# Tuning a minibinder against a bacterial restriction endonuclease

The binder covered a largely hydrophobic patch of helices and loops on a bacterial restriction endonuclease, with charged residues around the rim. It was a 65-residue miniprotein that laid a four-stranded sheet across this surface.

Target sequence: MQLTGELNYRNAQAILDASRPGIIDEIEKILTHPAHTLEFENGGRQQNLSKQMQDWFADAGWQKEAFCFTIPNMRYDLLKWNIPIEIELGHQRLVFADFFEFMADFDKEEIPGAVMVVTGNPNRYGHSWHCSLDSTARKINAVRELFLVPVLVLGVDP

Starting binder: MELVKRLKEILSNDPDIIVFADEDDEEGFLIIKDKKSGNRLVIFIFRDGGKYHVHALFLPSSDRR

Structure prediction before any mutation:
Amino acid sequence: MQLTGELNYRNAQAILDASRPGIIDEIEKILTHPAHTLEFENGGRQQNLSKQMQDWFADAGWQKEAFCFTIPNMRYDLLKWNIPIEIELGHQRLVFADFFEFMADFDKEEIPGAVMVVTGNPNRYGHSWHCSLDSTARKINAVRELFLVPVLVLGVDP
Amino acid sequence: MELVKRLKEILSNDPDIIVFADEDDEEGFLIIKDKKSGNRLVIFIFRDGGKYHVHALFLPSSDRR
């Protein structure tokens, strides 16, 4: 995949790297590895795209479907040490569950921040309604005074 | 979720509160900050398997941390 943009909310890149040195470089290398390409099926199942990407991280030692530390019935897509990743390649509405999980665990000091992986240009995924760097940035900006969790948002495209 | 939409409308009229809310048929999200205390109440509602699940967080002001 290609990294086509980022949003560094509340100094997340520096905070995450200070907490787990090299973690951001690892994430970006996994996403940009030449063998890591998405297979798009006719009829477009968004779970299949996220599952493919989760498998790339799992092969590098990330835990898939890890429980949120504070909320026992909610899960992160990926976790390594205490660094969660949420992959949002589907409909742009699903990011609020991610924000809720991040707020819960950040408030309890279980996580230092989080990473989100979204589309860079949603039209490269076939539709403008995909979760994107722009749509995620709009939501973060709308909650800026209220949402205090450091989050690195990575826009990726085929 | 009509209740989240109605709560947003009511709370947006209170000058002592900052509110963000958004919703559709599947989920609802609400953050309420009391300007005086800095305390926040966060509510997340979602449907799964035909059931509604409700999570709430009370987040004290960061000044206590």

All structures and binding outcomes here were computed from models of the interface, not measured. Each mutant was compared with the working design, the best one up to that point.

## 1. F29A/H55R

Binder F29 rested on target F96, F100 and M103, and binder H55 on M74 and F100. Predicted affinity fell. A29 kept only F96, R55 kept only F100, and binder I31 lost M103. Thinner coverage of the hydrophobic patch probably explained the drop.

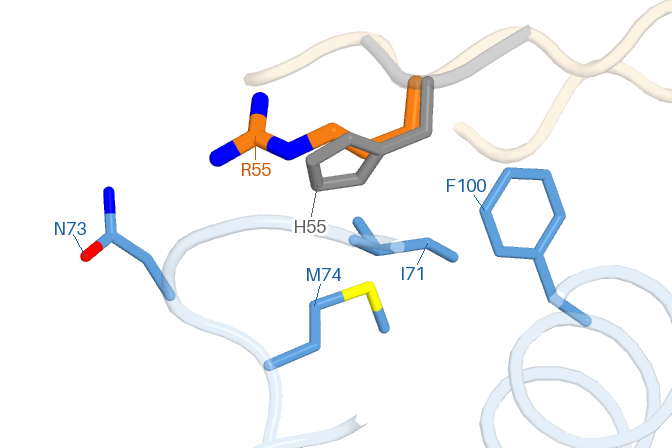
H55R near target I71, N73, M74 and F100, with the old side chain gray, the new one orange and target residues blue. Here and below, any dashes link polar atoms that lie close in one sampled model; the text counts only contacts that most of the models share.

## 2. F29L/D48E

Here F29, on target F96, F100 and M103, became leucine, while D48 had no lasting target contact. Predicted affinity stayed about level, and the starting design was retained. L29 reached only F96 and E48 stayed clear, so the ring's wider reach seemed dispensable in this setting.

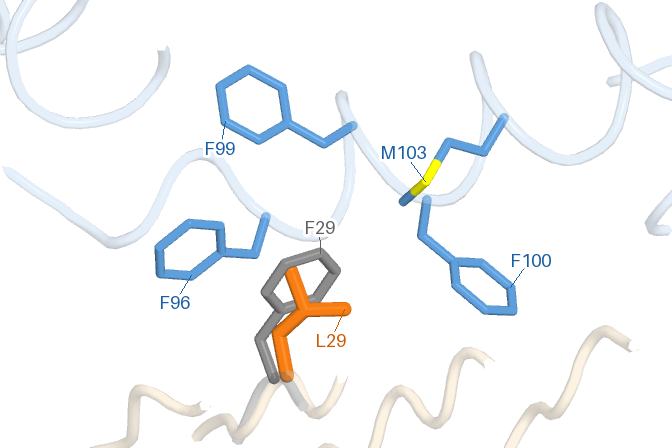
F29L beside target F96, F99, F100 and M103.

## 3. F29L/F44I

The same leucine was paired with a replacement of F44, which sat among target M74, F96, A97 and F100. This was predicted to diminish binding sharply, and no reliable complex emerged. Since F29L had been tolerated before, suspicion fell on the shorter, branched isoleucine.

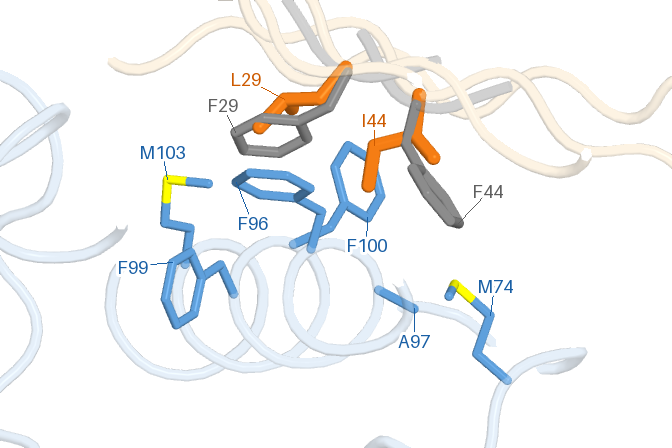
F44I and F29L, overlaid on the earlier pose, near target F96, A97 and F100.

## 4. F20L/L59Y

Binder F20 lay against target F96, A142 and V143, and binder L59 against M103 and D107. Predicted affinity fell steeply, leaving the binder's placement uncertain. Losing one ring could have left a gap, or adding the other could have caused crowding.

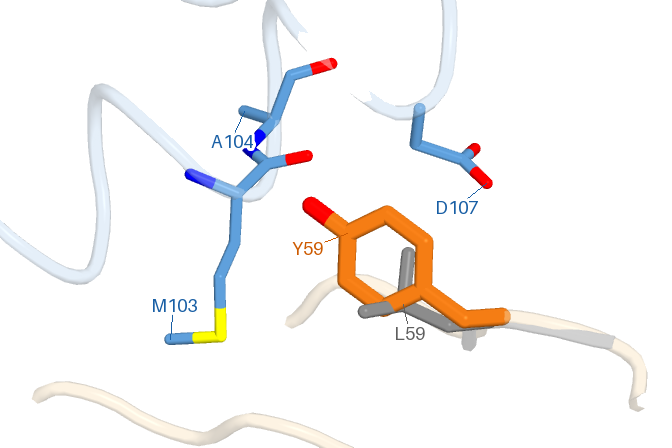
L59Y, overlaid on the earlier pose, near target M103, A104 and D107.

## 5. R40K/S62R

Binder R40 hydrogen-bonded to the backbone of target L146 and touched L148, while S62 had no regular partner. The pair was expected to enhance affinity and became the working design. K40 kept the hydrogen bond but lost L148. R62 formed salt bridges with target D107 and E109 and bonded to the D107 backbone, making charge pairing the likeliest benefit.

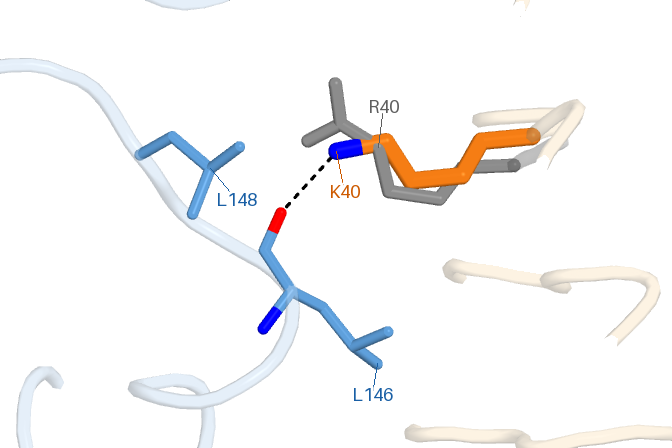
R40K beside target L146 and L148.

## 6. D24E/F29L

In the working design, D24 only grazed target R93, and F29 covered F96 and F100. The mutant was expected to reduce affinity. E24 leaned on R93 and paired with target K139, and L29 traded F100 for F99. However, binder F20 lost F96, and R62 lost its E109 bridge and backbone hydrogen bond, suggesting an unfavorable shift across the interface.

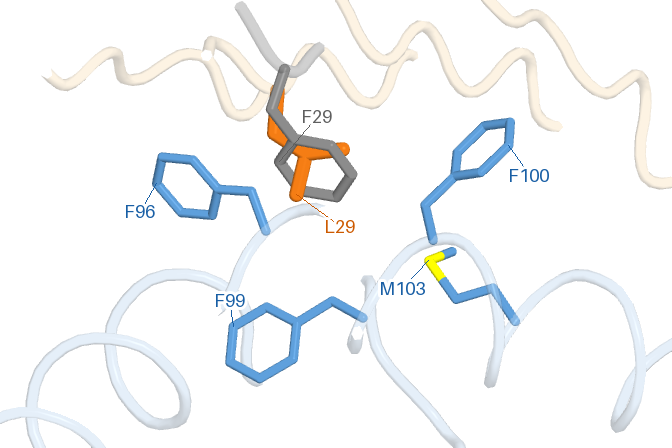
F29L near target F96, F99, F100 and M103.

## 7. D24S/F44M

D24, at the edge of target R93, was replaced along with F44, nestled against M74, F96, A97 and F100. Predicted affinity dropped heavily, with no dependable docking. Flexible methionine may have been a poor substitute for a flat ring, though the lost charge could also have mattered.

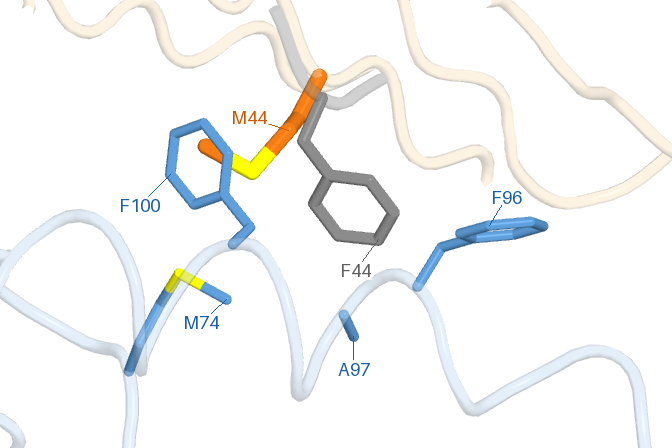
F44M, overlaid on the earlier pose, among target M74, F96, A97 and F100.

## 8. K33H/F44Y

Binder K33 touched target L146, and F44 occupied the hollow around A97. The pair was predicted to diminish binding greatly, and the model could not settle the complex. Tyrosine's hydroxyl may have suited that nonpolar site badly, but K33H was never tested separately.

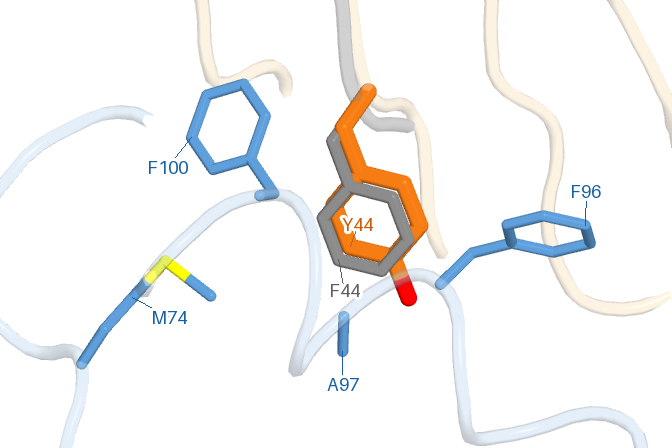
F44Y, overlaid on the earlier pose, among target M74, F96, A97 and F100.

## 9. I18L/D22N/E27I/H55L

Binder I18 touched target L146, D22 touched F96, E27 touched L94, and H55 touched M74 and F100. Predicted affinity rose, and all four replacements were carried forward. L18 added E145, I27 lay on R93 and F96, and N22 and L55 kept their predecessors' partners. Less charge and more hydrocarbon around the target's aromatic rings plausibly helped.

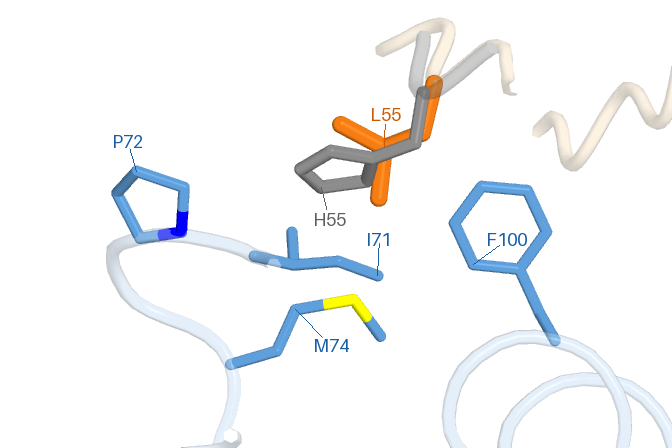
H55L near target I71, P72, M74 and F100.

## 10. L7A/I27E

L7, in the binder's helix, lay away from the target, whereas I27 rested on target R93 and F96. This mutant was expected to reduce affinity substantially. E27 kept those neighbors and paired with target K139, but the binder's D24 and R62 lost their bridges to R93 and D107, respectively. A charge beside F96 may have been costly, or A7 may have loosened the fold.

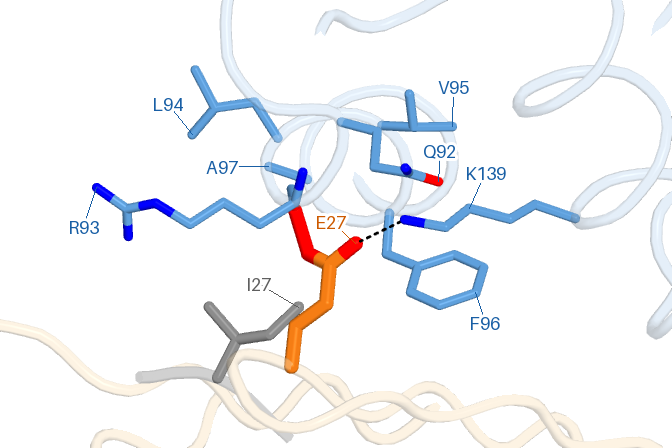
I27E near target R93, L94, F96 and K139.

## 11. F20Y/L55Y

F20 contacted target F96, A142 and V143, while L55 contacted M74 and F100. Predicted affinity was essentially unchanged, so the working design stood. Both tyrosines preserved those contacts, and Y55 also reached target I71. These sites apparently had room for a hydroxyl-bearing ring.

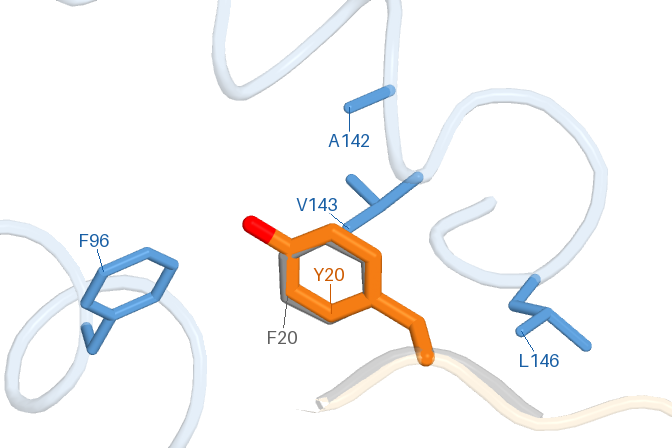
F20Y beside target F96, A142, V143 and L146.

## 12. L18F/E26I

Binder L18 sat against target E145 and L146, and E26 just brushed R93. Predicted affinity plunged, and no trustworthy arrangement was found. Extra bulk at 18 or the loss of an acid near R93 could have been responsible.

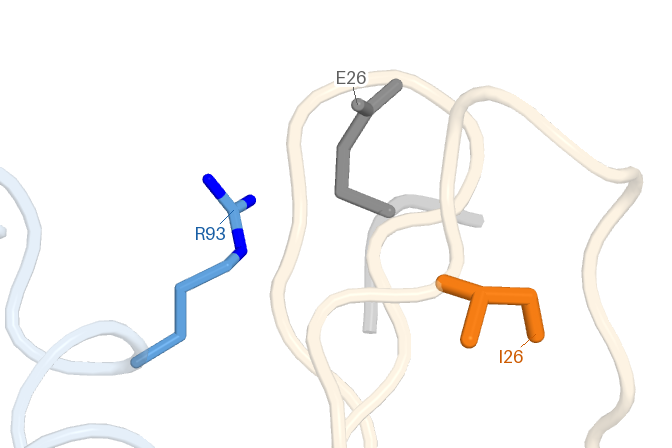
E26I, overlaid on the earlier pose, near target R93.

## 13. L55M/L59K

L55 covered target M74 and F100, and L59 lay by D107. Together the replacements were predicted to diminish binding severely, without a well-defined complex. Position 55 had accommodated varied side chains, so lysine at 59 seemed the likelier problem, despite the nearby acid.

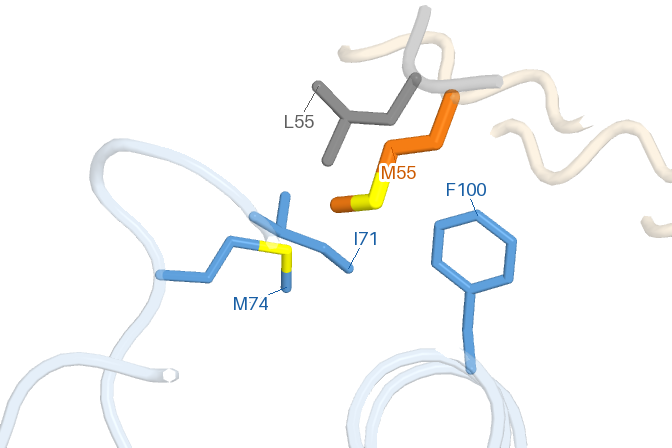
L55M near target I71, M74 and F100.

## 14. L57F/R62A

Binder L57 fitted against target I71, F100 and A104, while R62 bridged D107 and E109. Predicted affinity fell a long way, and the binding mode became uncertain. Alanine could not form those bridges, and phenylalanine may have overfilled the space by A104.

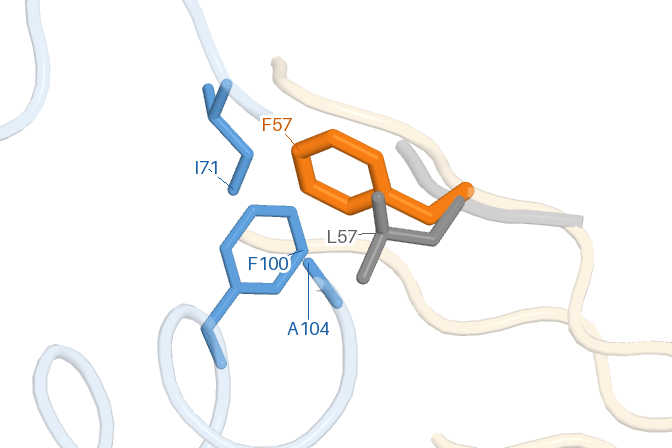
L57F, overlaid on the earlier pose, near target I71, F100 and A104.

## 15. N39D/D63S

Neither binder N39 nor D63 had a consistent target contact. The pair was predicted to boost binding and joined the working design. The new residues also stayed off the target, but binder R65 took over D107 from R62, which kept E109. Removing an acid between these arginines may have freed the tail to rearrange.

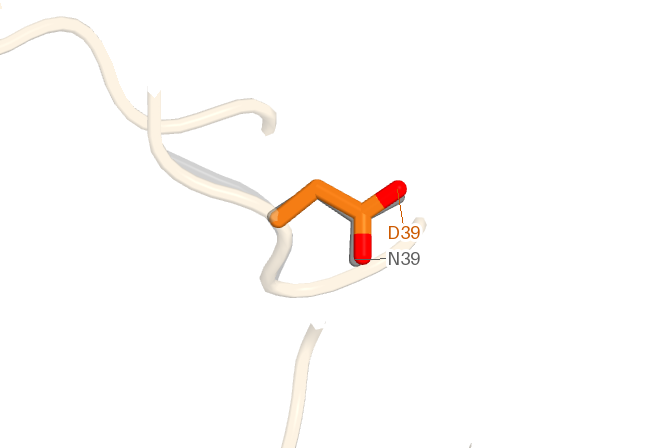
N39D, with no target residue close enough to be drawn.

## 16. D24E/F29L

This pair returned with D24 now salt-bridged to target R93 and F29 on F96 and F100. It was expected to reduce affinity markedly. L29 added F99, but E24 scarcely reached R93, binder E26 lost R93, and both I27 and F44 lost F96, although I27 gained L94. The longer acid may have displaced the loop.

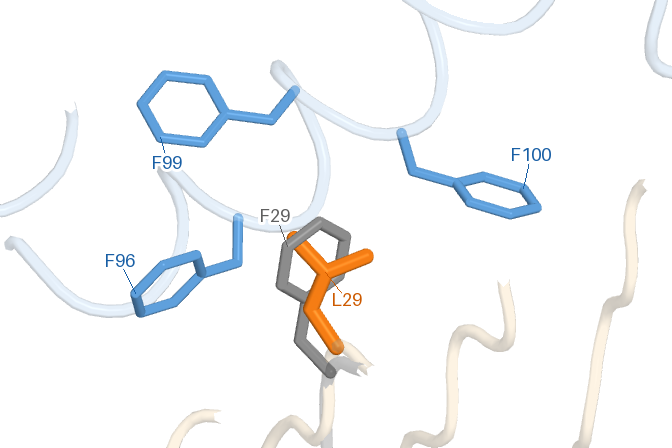
F29L beside target F96, F99 and F100.

## 17. F20H/I27V/L57K/L59R

F20 touched target F96, A142 and V143; I27 touched R93 and F96; L57 touched I71, F100 and A104; and L59 touched D107. Predicted affinity collapsed, and no credible pose remained. Bringing polar and charged groups onto the hydrophobic patch was a likely cause.

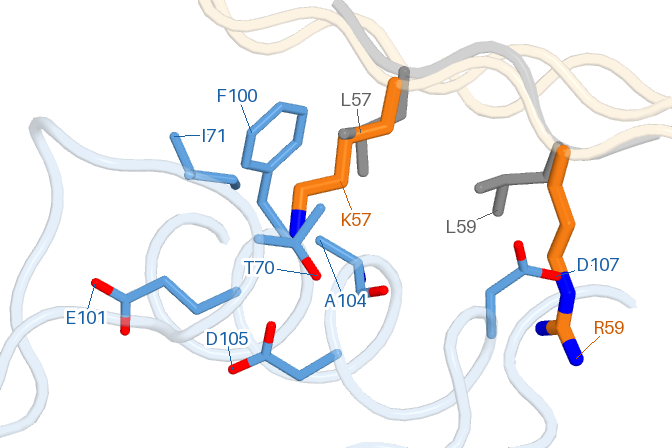
L57K and L59R, overlaid on the earlier pose, near target I71, F100, A104 and D107.

## 18. N22D/I27E/V42A/F46V

Binder N22 met target F96, I27 met R93 and F96, V42 met F100 and M103, and F46 had no persistent target contact. The combination was predicted to diminish binding drastically, with the binder's position unresolved. Acids returning beside F96 and smaller hydrophobic side chains could both have contributed.

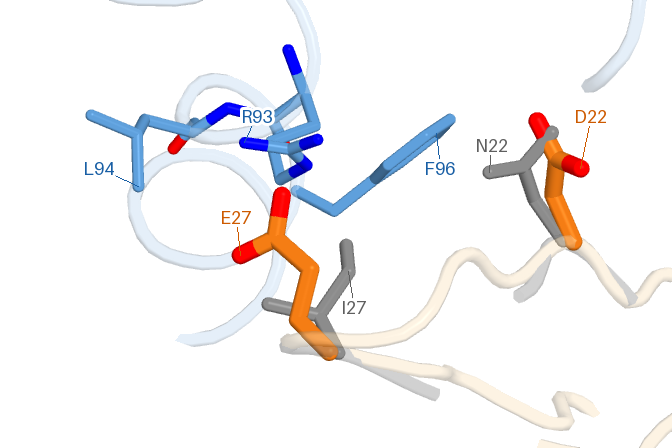
I27E and N22D, overlaid on the earlier pose, near target R93, L94 and F96.

## What this target wants

The best design was mutant 15, carrying I18L/D22N/E27I/N39D/R40K/H55L/S62R/D63S. Its interface was confidently modelled, and its predicted affinity was far above that of the start.

Final binder: MELVKRLKEILSNDPDILVFANEDDEIGFLIIKDKKSGDKLVIFIFRDGGKYHVLALFLPSRSRR

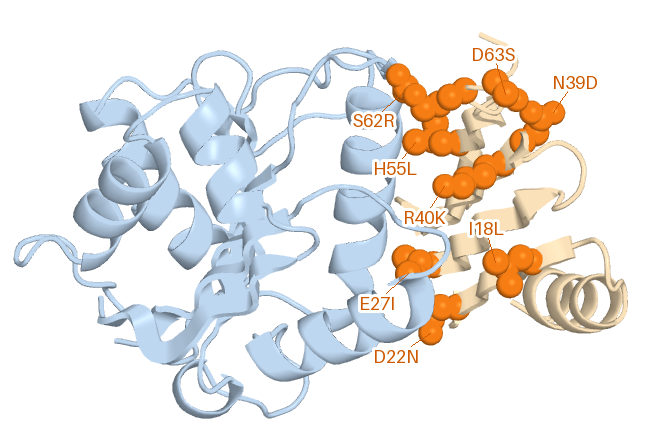
The final complex, with the target pale blue, the binder pale orange and side chains that differ from the start as orange spheres.

The predictions favored a hydrophobic sheet face over target F96, F100, M103 and L146. Binder F44 was central, with F29, I31, V42 and L57 around it and L18 at the side. Position 20 suited phenylalanine or tyrosine, and 55 leucine or tyrosine. Uncharged N22 and I27 were favored beside F96.

At the rim, they favored binder D24 against target R93, K40 bonding to the L146 backbone, and the tail arginines R62 and R65 against E109 and D107.

The changes to avoid, on these predictions, were replacing F44, L57 or L59, restoring glutamate at 27, and combining D24E with F29L. Every replacement came with at least one other, so these single-position preferences remain inferences.